Shaping a minibinder against a bacterial transcriptional regulator

A methionine on one of the target's helices lies at the heart of this site, with side chains from both helices of the starting binder gathered around it. The target is a transcriptional regulator from Gammaproteobacteria, possibly just one domain, and the binder has 64 residues. Every structure and outcome here reflects a prediction model's view of the interface rather than an experiment.

Target sequence: MVTCSQYDFIEIACMFNLPVQITLKNGEKHQGSAFDTGYDIERQECLFLDIDGEHISFPTEQLIAMRALKDNPHFSEVTFG

Starting binder: SKEEEEDRAAYLQFPKIMRKRIEKVKEGKMTLEEMISFFKWGRERFPKYREALDKLLEELLKQL

Backbone model:
């Protein structure tokens, strides 16, 4: 049996361009389509969402949860410790 | 079909992710076991492309 880490699901969301809601440590929630991971200018690893046509980055260390907004076989919600 | 097109599009992203992961392994930010575990997930997820995935892993491991 193959197991995935919490952070593998971020990549899976990007691979399938899943619509997600993320919850940040500051309590903010954002909805958009996951499409890539990368690094910002401060070298922090980020998740990139397409939110209404805008590409917005979120440092992955700021995520506390990611919920899929579309049924899929991979996850419904992931929490990050 | 639409399902096949979506599956192919997702598969095309998987090699890109693995190339990022081998760089993390080289930098000590990820263990080889973690990288291989995710590769195995992908190998099971994309059975049509298993031969190509096995060649990809072979190429990546040569970088170590």
């Amino acid at each position: 049996m193959v197991t995935c880490s919490q952070y593998d699901f971020i990549e899976i969301a990007c691979m399938f361009n899943l619509p997600v809601q993320i919850t940040l440590k500051n309590g903010e929630k954002h909805q958009g389509s996951a499409f890539d991971t990368g690094y910002d200018i401060e070298r922090q690893e980020c998740l990139f969402l397409d939110i209404d046509g805008e590409h917005i980055s979120f440092p992955t260390e700021q995520l506390i949860a990611m919920r899929a907004l579309k049924d899929n076989p991979h996850f419904s919600e992931v929490t990050f410790g | 079909s639409k399902e096949e097109e979506e599956d192919r599009a997702a598969y095309l992203q998987f090699p890109k992710i693995m190339r990022k992961r081998i760089e993390k392994v080289k930098e000590g930010k990820m263990t080889l076991e973690e990288m291989i575990s995710f590769f195995k997930w992908g190998r099971e997820r994309f059975p049509k492309y298993r031969e190509a995935l096995d060649k990809l892993l072979e190429e990546l491991l040569k970088q170590l």

That methionine, M15, forms a nonpolar patch with target I12 and F16. The binder covers it with A10, Q13, F14 and I17 from helix 1, F38, W41 and R45 from helix 2, and the loop residue F46. Binder K20, R21 and K24 form salt bridges with target D36, D8 and E45, respectively. Each design is made from and compared with the reference, the best binder so far.

1. With R8F in helix 1 and R45L in helix 2, predicted affinity falls. Position 8 has no steady target contact before or after. L45 keeps the arginine's contact with target F16 and adds H74, while binder R21 gains a salt bridge to target E11. Binder F38, however, loses its contact with target I12, which may outweigh these gains. The starting binder remains the reference.

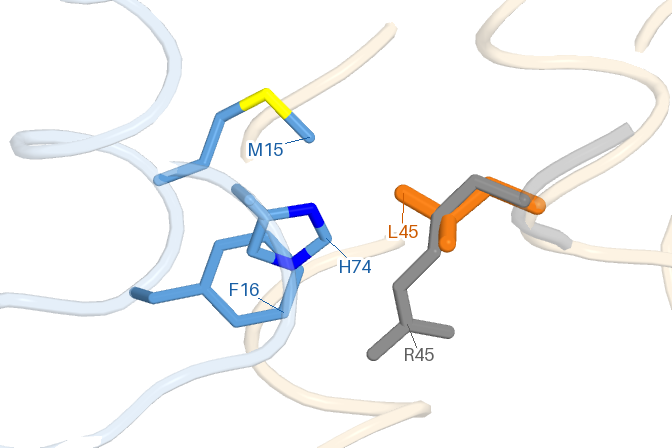
R45L beside target M15, F16 and H74, with the old side chain gray, the new one orange and target residues blue. The close-ups each come from a single predicted structure, whose polar contacts are dashed; the description keeps to bonds found in a majority of the models.

2. K24N in helix 1 and F38I in helix 2 make predicted affinity decrease sharply. No reliable bound arrangement emerges, so only the old contacts offer clues. Asparagine lacks the charge for a salt bridge with target E45, and isoleucine probably cannot cover target D8 and I12 as the broad ring does. Neither change is kept.

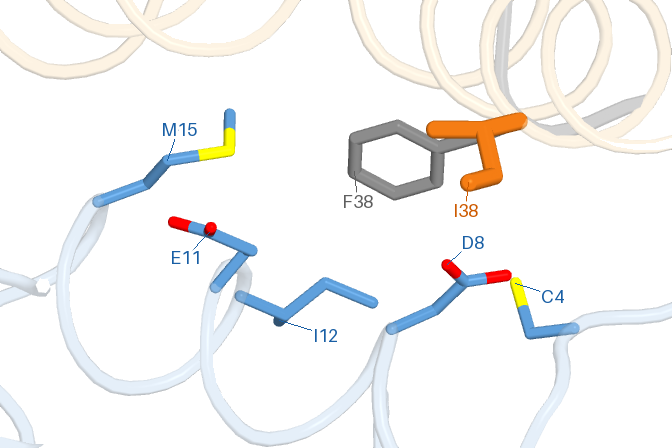
F38I overlaid on the reference pose, near target D8, E11, I12 and M15.

3. The design carrying K20S and S37I is predicted to bind much more weakly, and its placement is uncertain. Serine is uncharged and probably too short to replace the lysine's links to target D36 and T37. On helix 2, isoleucine has no hydroxyl to offer the backbone of target T3. Either loss could matter, and the reference stands.

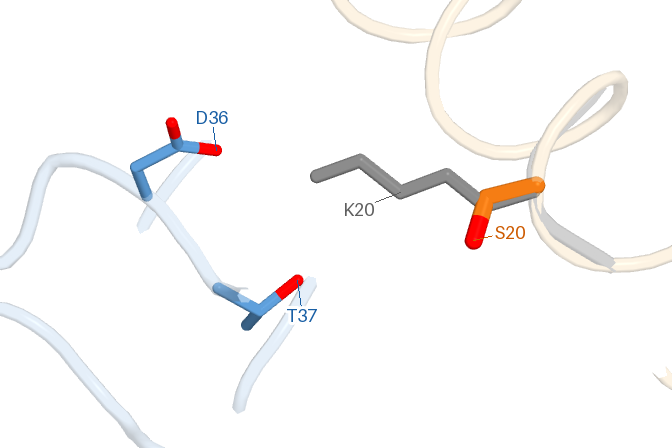
K20S overlaid on the reference pose, beside target D36 and T37.

4. A10L and R21E both alter helix 1, and predicted affinity falls steeply. The complex cannot be modelled with confidence. Glutamate puts a negative charge where arginine paired with target D8, plausibly turning attraction into repulsion. Leucine may also crowd target M15 and F16, where the small alanine fits. Both changes are dropped.

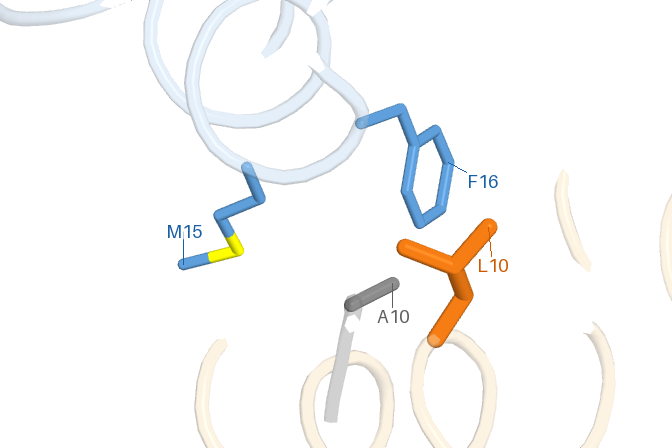
A10L next to target M15 and F16.

5. Combining D7E, Q13R and R45V leaves predicted affinity about the same. Position 7 still makes no lasting contact. R13 stays against target M15 and adds hydrogen bonds to its backbone and to target N17, while V45 trades target F16 for H74. Binder K16 and R21 gain salt bridges to target D36 and E11. Extra contacts evidently need not add up to an improvement, and the reference is unchanged.

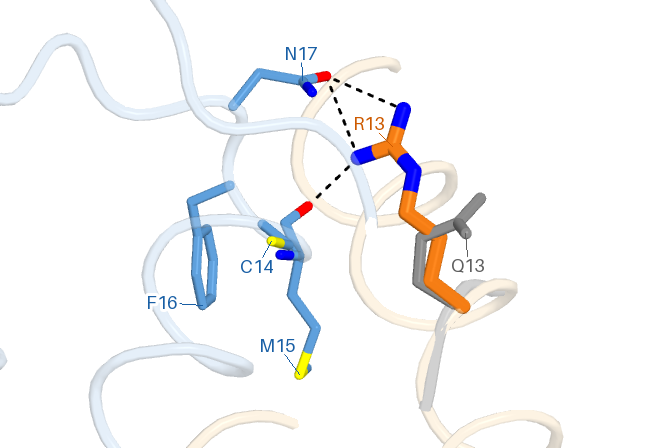
Q13R with target C14, M15, F16 and N17.

6. With Q13K and I17V in helix 1, predicted affinity rises. Like the glutamine, K13 lies against target M15, but it also hydrogen bonds to target N17 and the backbone of C14 and M15. Its flexible chain and terminal amine may suit this mixed surface. The smaller V17 still touches target E11 and M15. Binder K16 and K20 gain salt bridges to target D36 and E11, although F46 leaves target M15. Both changes enter the new reference.

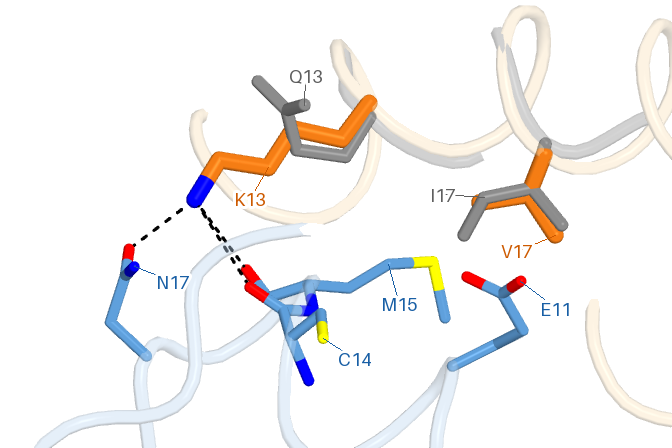
Q13K and I17V with target E11, C14, M15 and N17.

7. P15V in helix 1 joins M35F and K40L in helix 2, and predicted affinity increases. Positions 15 and 35 have no consistent target contact in either form, and L40 only grazes target V2, on which the lysine rested. Binder F38 spreads onto target E11 and M15, but K13 loses its bond to the target M15 backbone, V17 its contact with that methionine, and K16 its salt bridge. These contacts do not clearly explain the gain; replacing proline may steady the helix. All three changes carry forward.

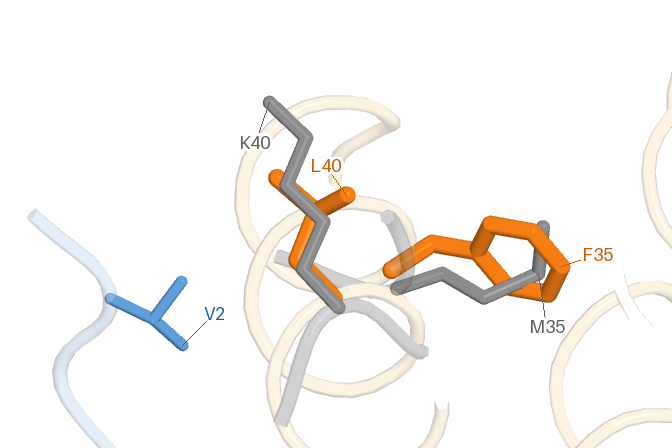
K40L and M35F, shown with target V2.

8. When F14M and K24H are made in helix 1, predicted affinity falls a long way. M14 still meets target M15, but H24 gives up the salt bridge to target E45 and merely brushes Y39. Binder S37 loses its bond to target T3, and F38 loses target E11 and I12. New contacts from binder K20 and F46 apparently cannot compensate for losses on both helices. The reference stays.

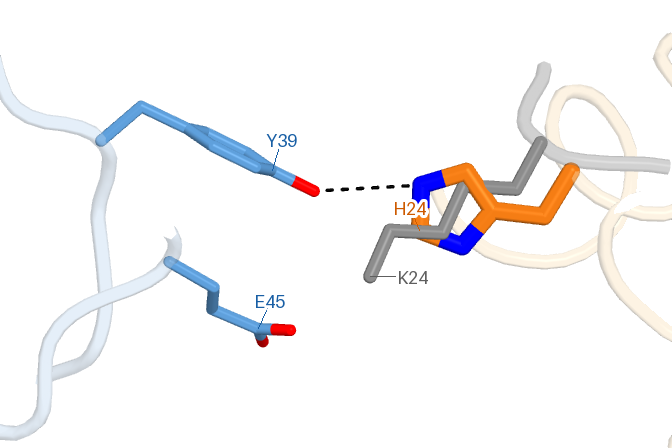
K24H near target Y39 and E45.

9. Pairing K13W with F38K gives a design predicted to bind far more weakly, with no dependable model of the complex. Tryptophan is unlikely to reproduce the lysine's hydrogen bonds to target C14 and N17. At position 38, a charged chain replaces a ring that covers target I12 and M15 as well as two acidic residues, and burying that charge may be costly. The pair is discarded.

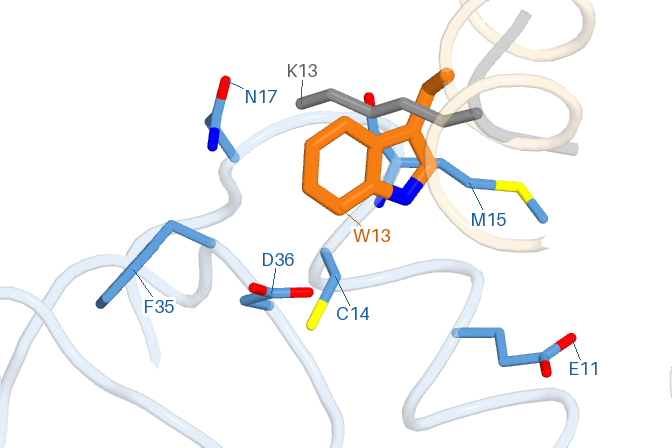
K13W among target C14, M15, N17 and D36.

10. F14I, K20S and W41F together bring a large decrease in predicted affinity and leave the binding arrangement unresolved. In the reference, W41 spans target V2, C4, I12 and M15, a surface that phenylalanine may be too small to fill. The design also removes the ring of F14 from target M15 and the lysine that bonds to target T37, so the cause cannot be narrowed down. None is retained.

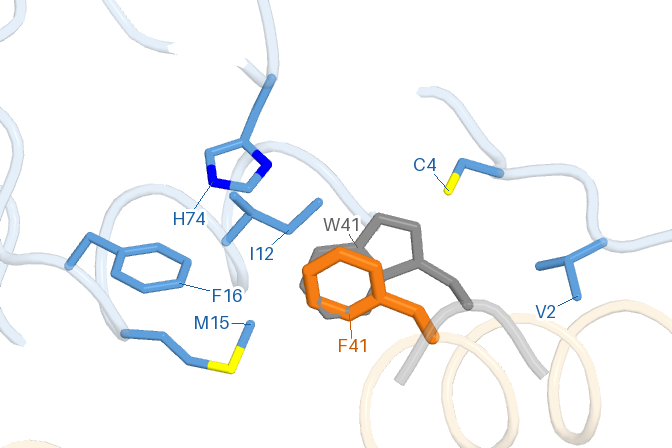
W41F with target V2, C4, I12 and M15.

11. With K13L, L40R and W41F, predicted affinity falls sharply, and the binder finds no convincing placement. Leucine's side chain cannot hydrogen bond to target C14 or N17, and arginine brings a charge near the nonpolar target V2. W41F is shared with the previous design, which suggests, without proving, that the larger ring matters. The reference holds.

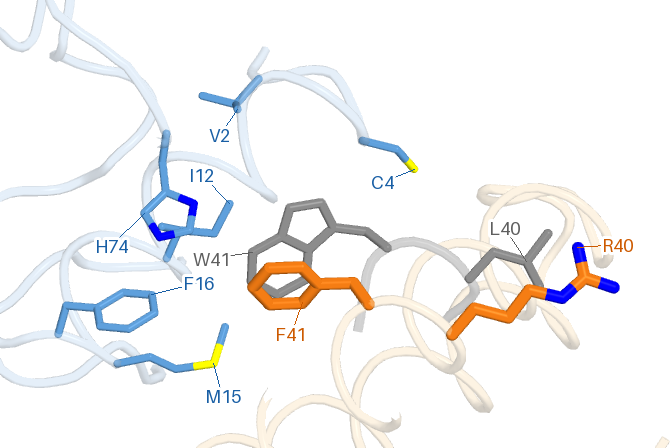
W41F and L40R near target V2, C4, I12 and M15.

12. W41M in helix 2 and F46M in the following loop make predicted affinity decrease greatly. The new contacts cannot be assigned reliably. Since F46 only skims target F16 in the reference, losing the broad, rigid face of W41 against target C4, I12 and M15 seems the likelier cause. Both methionines are set aside.

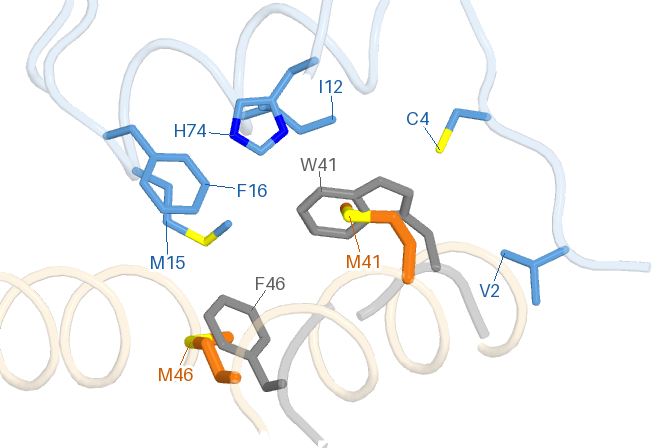
W41M and F46M with target C4, I12, M15 and F16.

13. The design with K13H in helix 1 and R45E in helix 2 is predicted to bind more tightly. H13 gives up the lysine's hydrogen bonds and nestles against target C14, M15 and D36, where a compact ring may fit well. Binder E45 touches target F16 as the arginine did, so that contact needs no positive charge. Binder K16 regains its salt bridge to target D36 and F46 returns to target M15, while K20 loses target T37 and F38 loses target M15. The two changes, whose effects cannot be separated, join the reference.

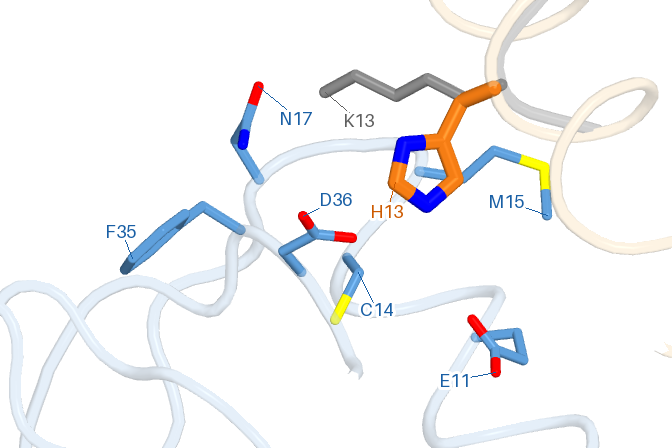
K13H among target C14, M15, N17 and D36.

14. After K16S and R21E in helix 1, predicted affinity falls steeply, and no trustworthy complex emerges. The original residues form salt bridges with target D36 and D8. Removing one positive charge and reversing the other probably spoils the match to this acidic surface, echoing design 4. Neither change is carried forward.

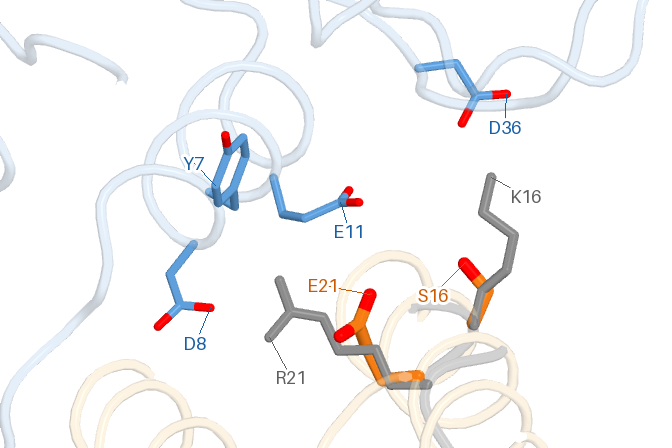
R21E and K16S overlaid on the reference pose, near target D8, E11 and D36.

15. K16H with F38K produces a large fall in predicted affinity, leaving the binder's position in doubt. Histidine is shorter than lysine and mostly neutral, so it is likely a poorer partner for target D36. Lysine at 38 could in principle pair with target D8 or E11, but probably cannot replace the ring's packing on target C4 and I12. The reference is kept.

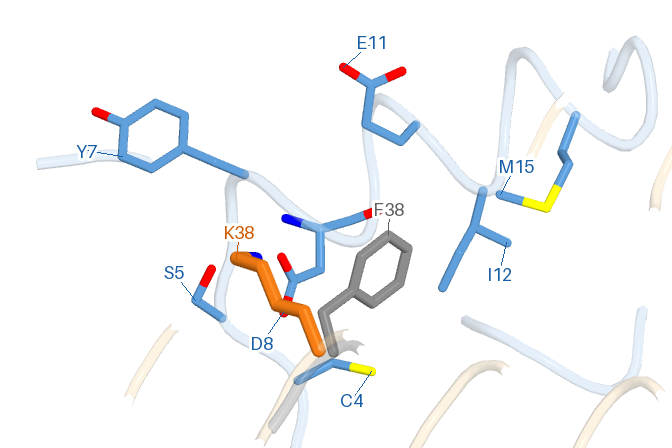
F38K overlaid on the reference pose, near target C4, D8, E11 and I12.

16. Carrying R21N, F38H and W41V, the binder is predicted to bind much more weakly and has no well-defined placement. Asparagine removes the charge that pairs with target D8. On helix 2, a more polar ring and a much smaller side chain replace the aromatic pair over target C4 and I12, presumably weakening that packing. These changes are dropped.

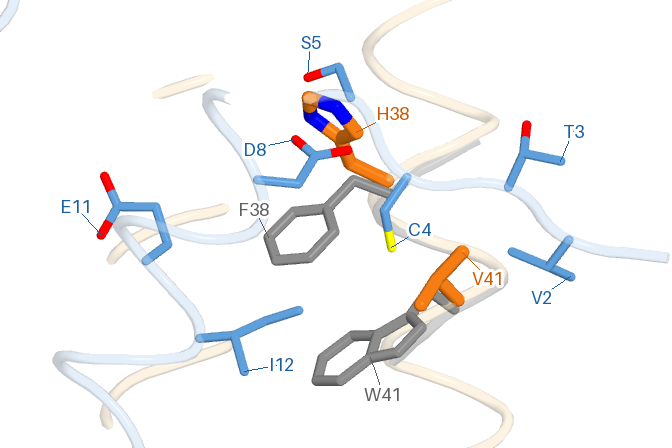
F38H and W41V overlaid on the reference pose, near target C4, D8, E11 and I12.

The best binder overall is design 13, which is predicted to bind far more tightly than the start and has a confidently modelled interface. Relative to the starting sequence, it carries Q13H, P15V, I17V, M35F, K40L and R45E.

Final binder: SKEEEEDRAAYLHFVKVMRKRIEKVKEGKMTLEEFISFFLWGREEFPKYREALDKLLEELLKQL

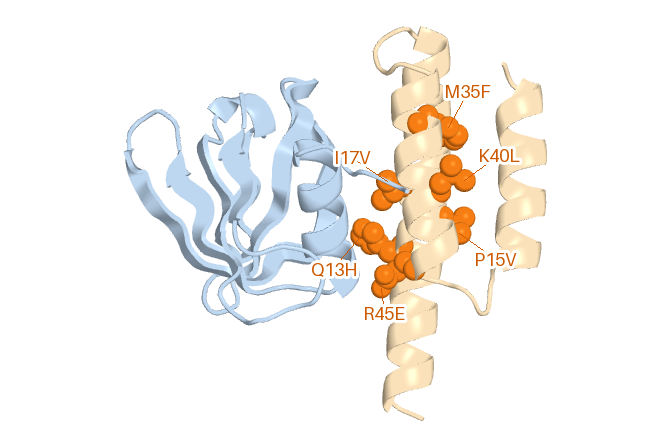
The final complex, with the target pale blue, the binder pale orange and side chains that differ from the start as orange spheres.

Because every design combines changes, the target's preferences at individual positions are inferences. The predictions favor large aromatic side chains on helix 2, with F38 over target C4, D8, E11 and I12, and W41 over target C4, I12 and M15. Binder A10, F14 and F46 complete the cover of target M15, and the small, polar S37 bonds to the backbone of target T3.

Along helix 1, they favor positive charges at 16, 21 and 24, facing target D36, D8 and E45. Both designs that replace binder K20 fare poorly too, although it has no steady contact in the final complex. Position 13 appears to suit a polar side chain that can also pack, such as lysine or histidine, while position 45 accepts either charge.

The predictions argue against shrinking the aromatic pair or making it polar, placing an acid at binder position 21, and removing the positive charges that meet the target's acidic rim.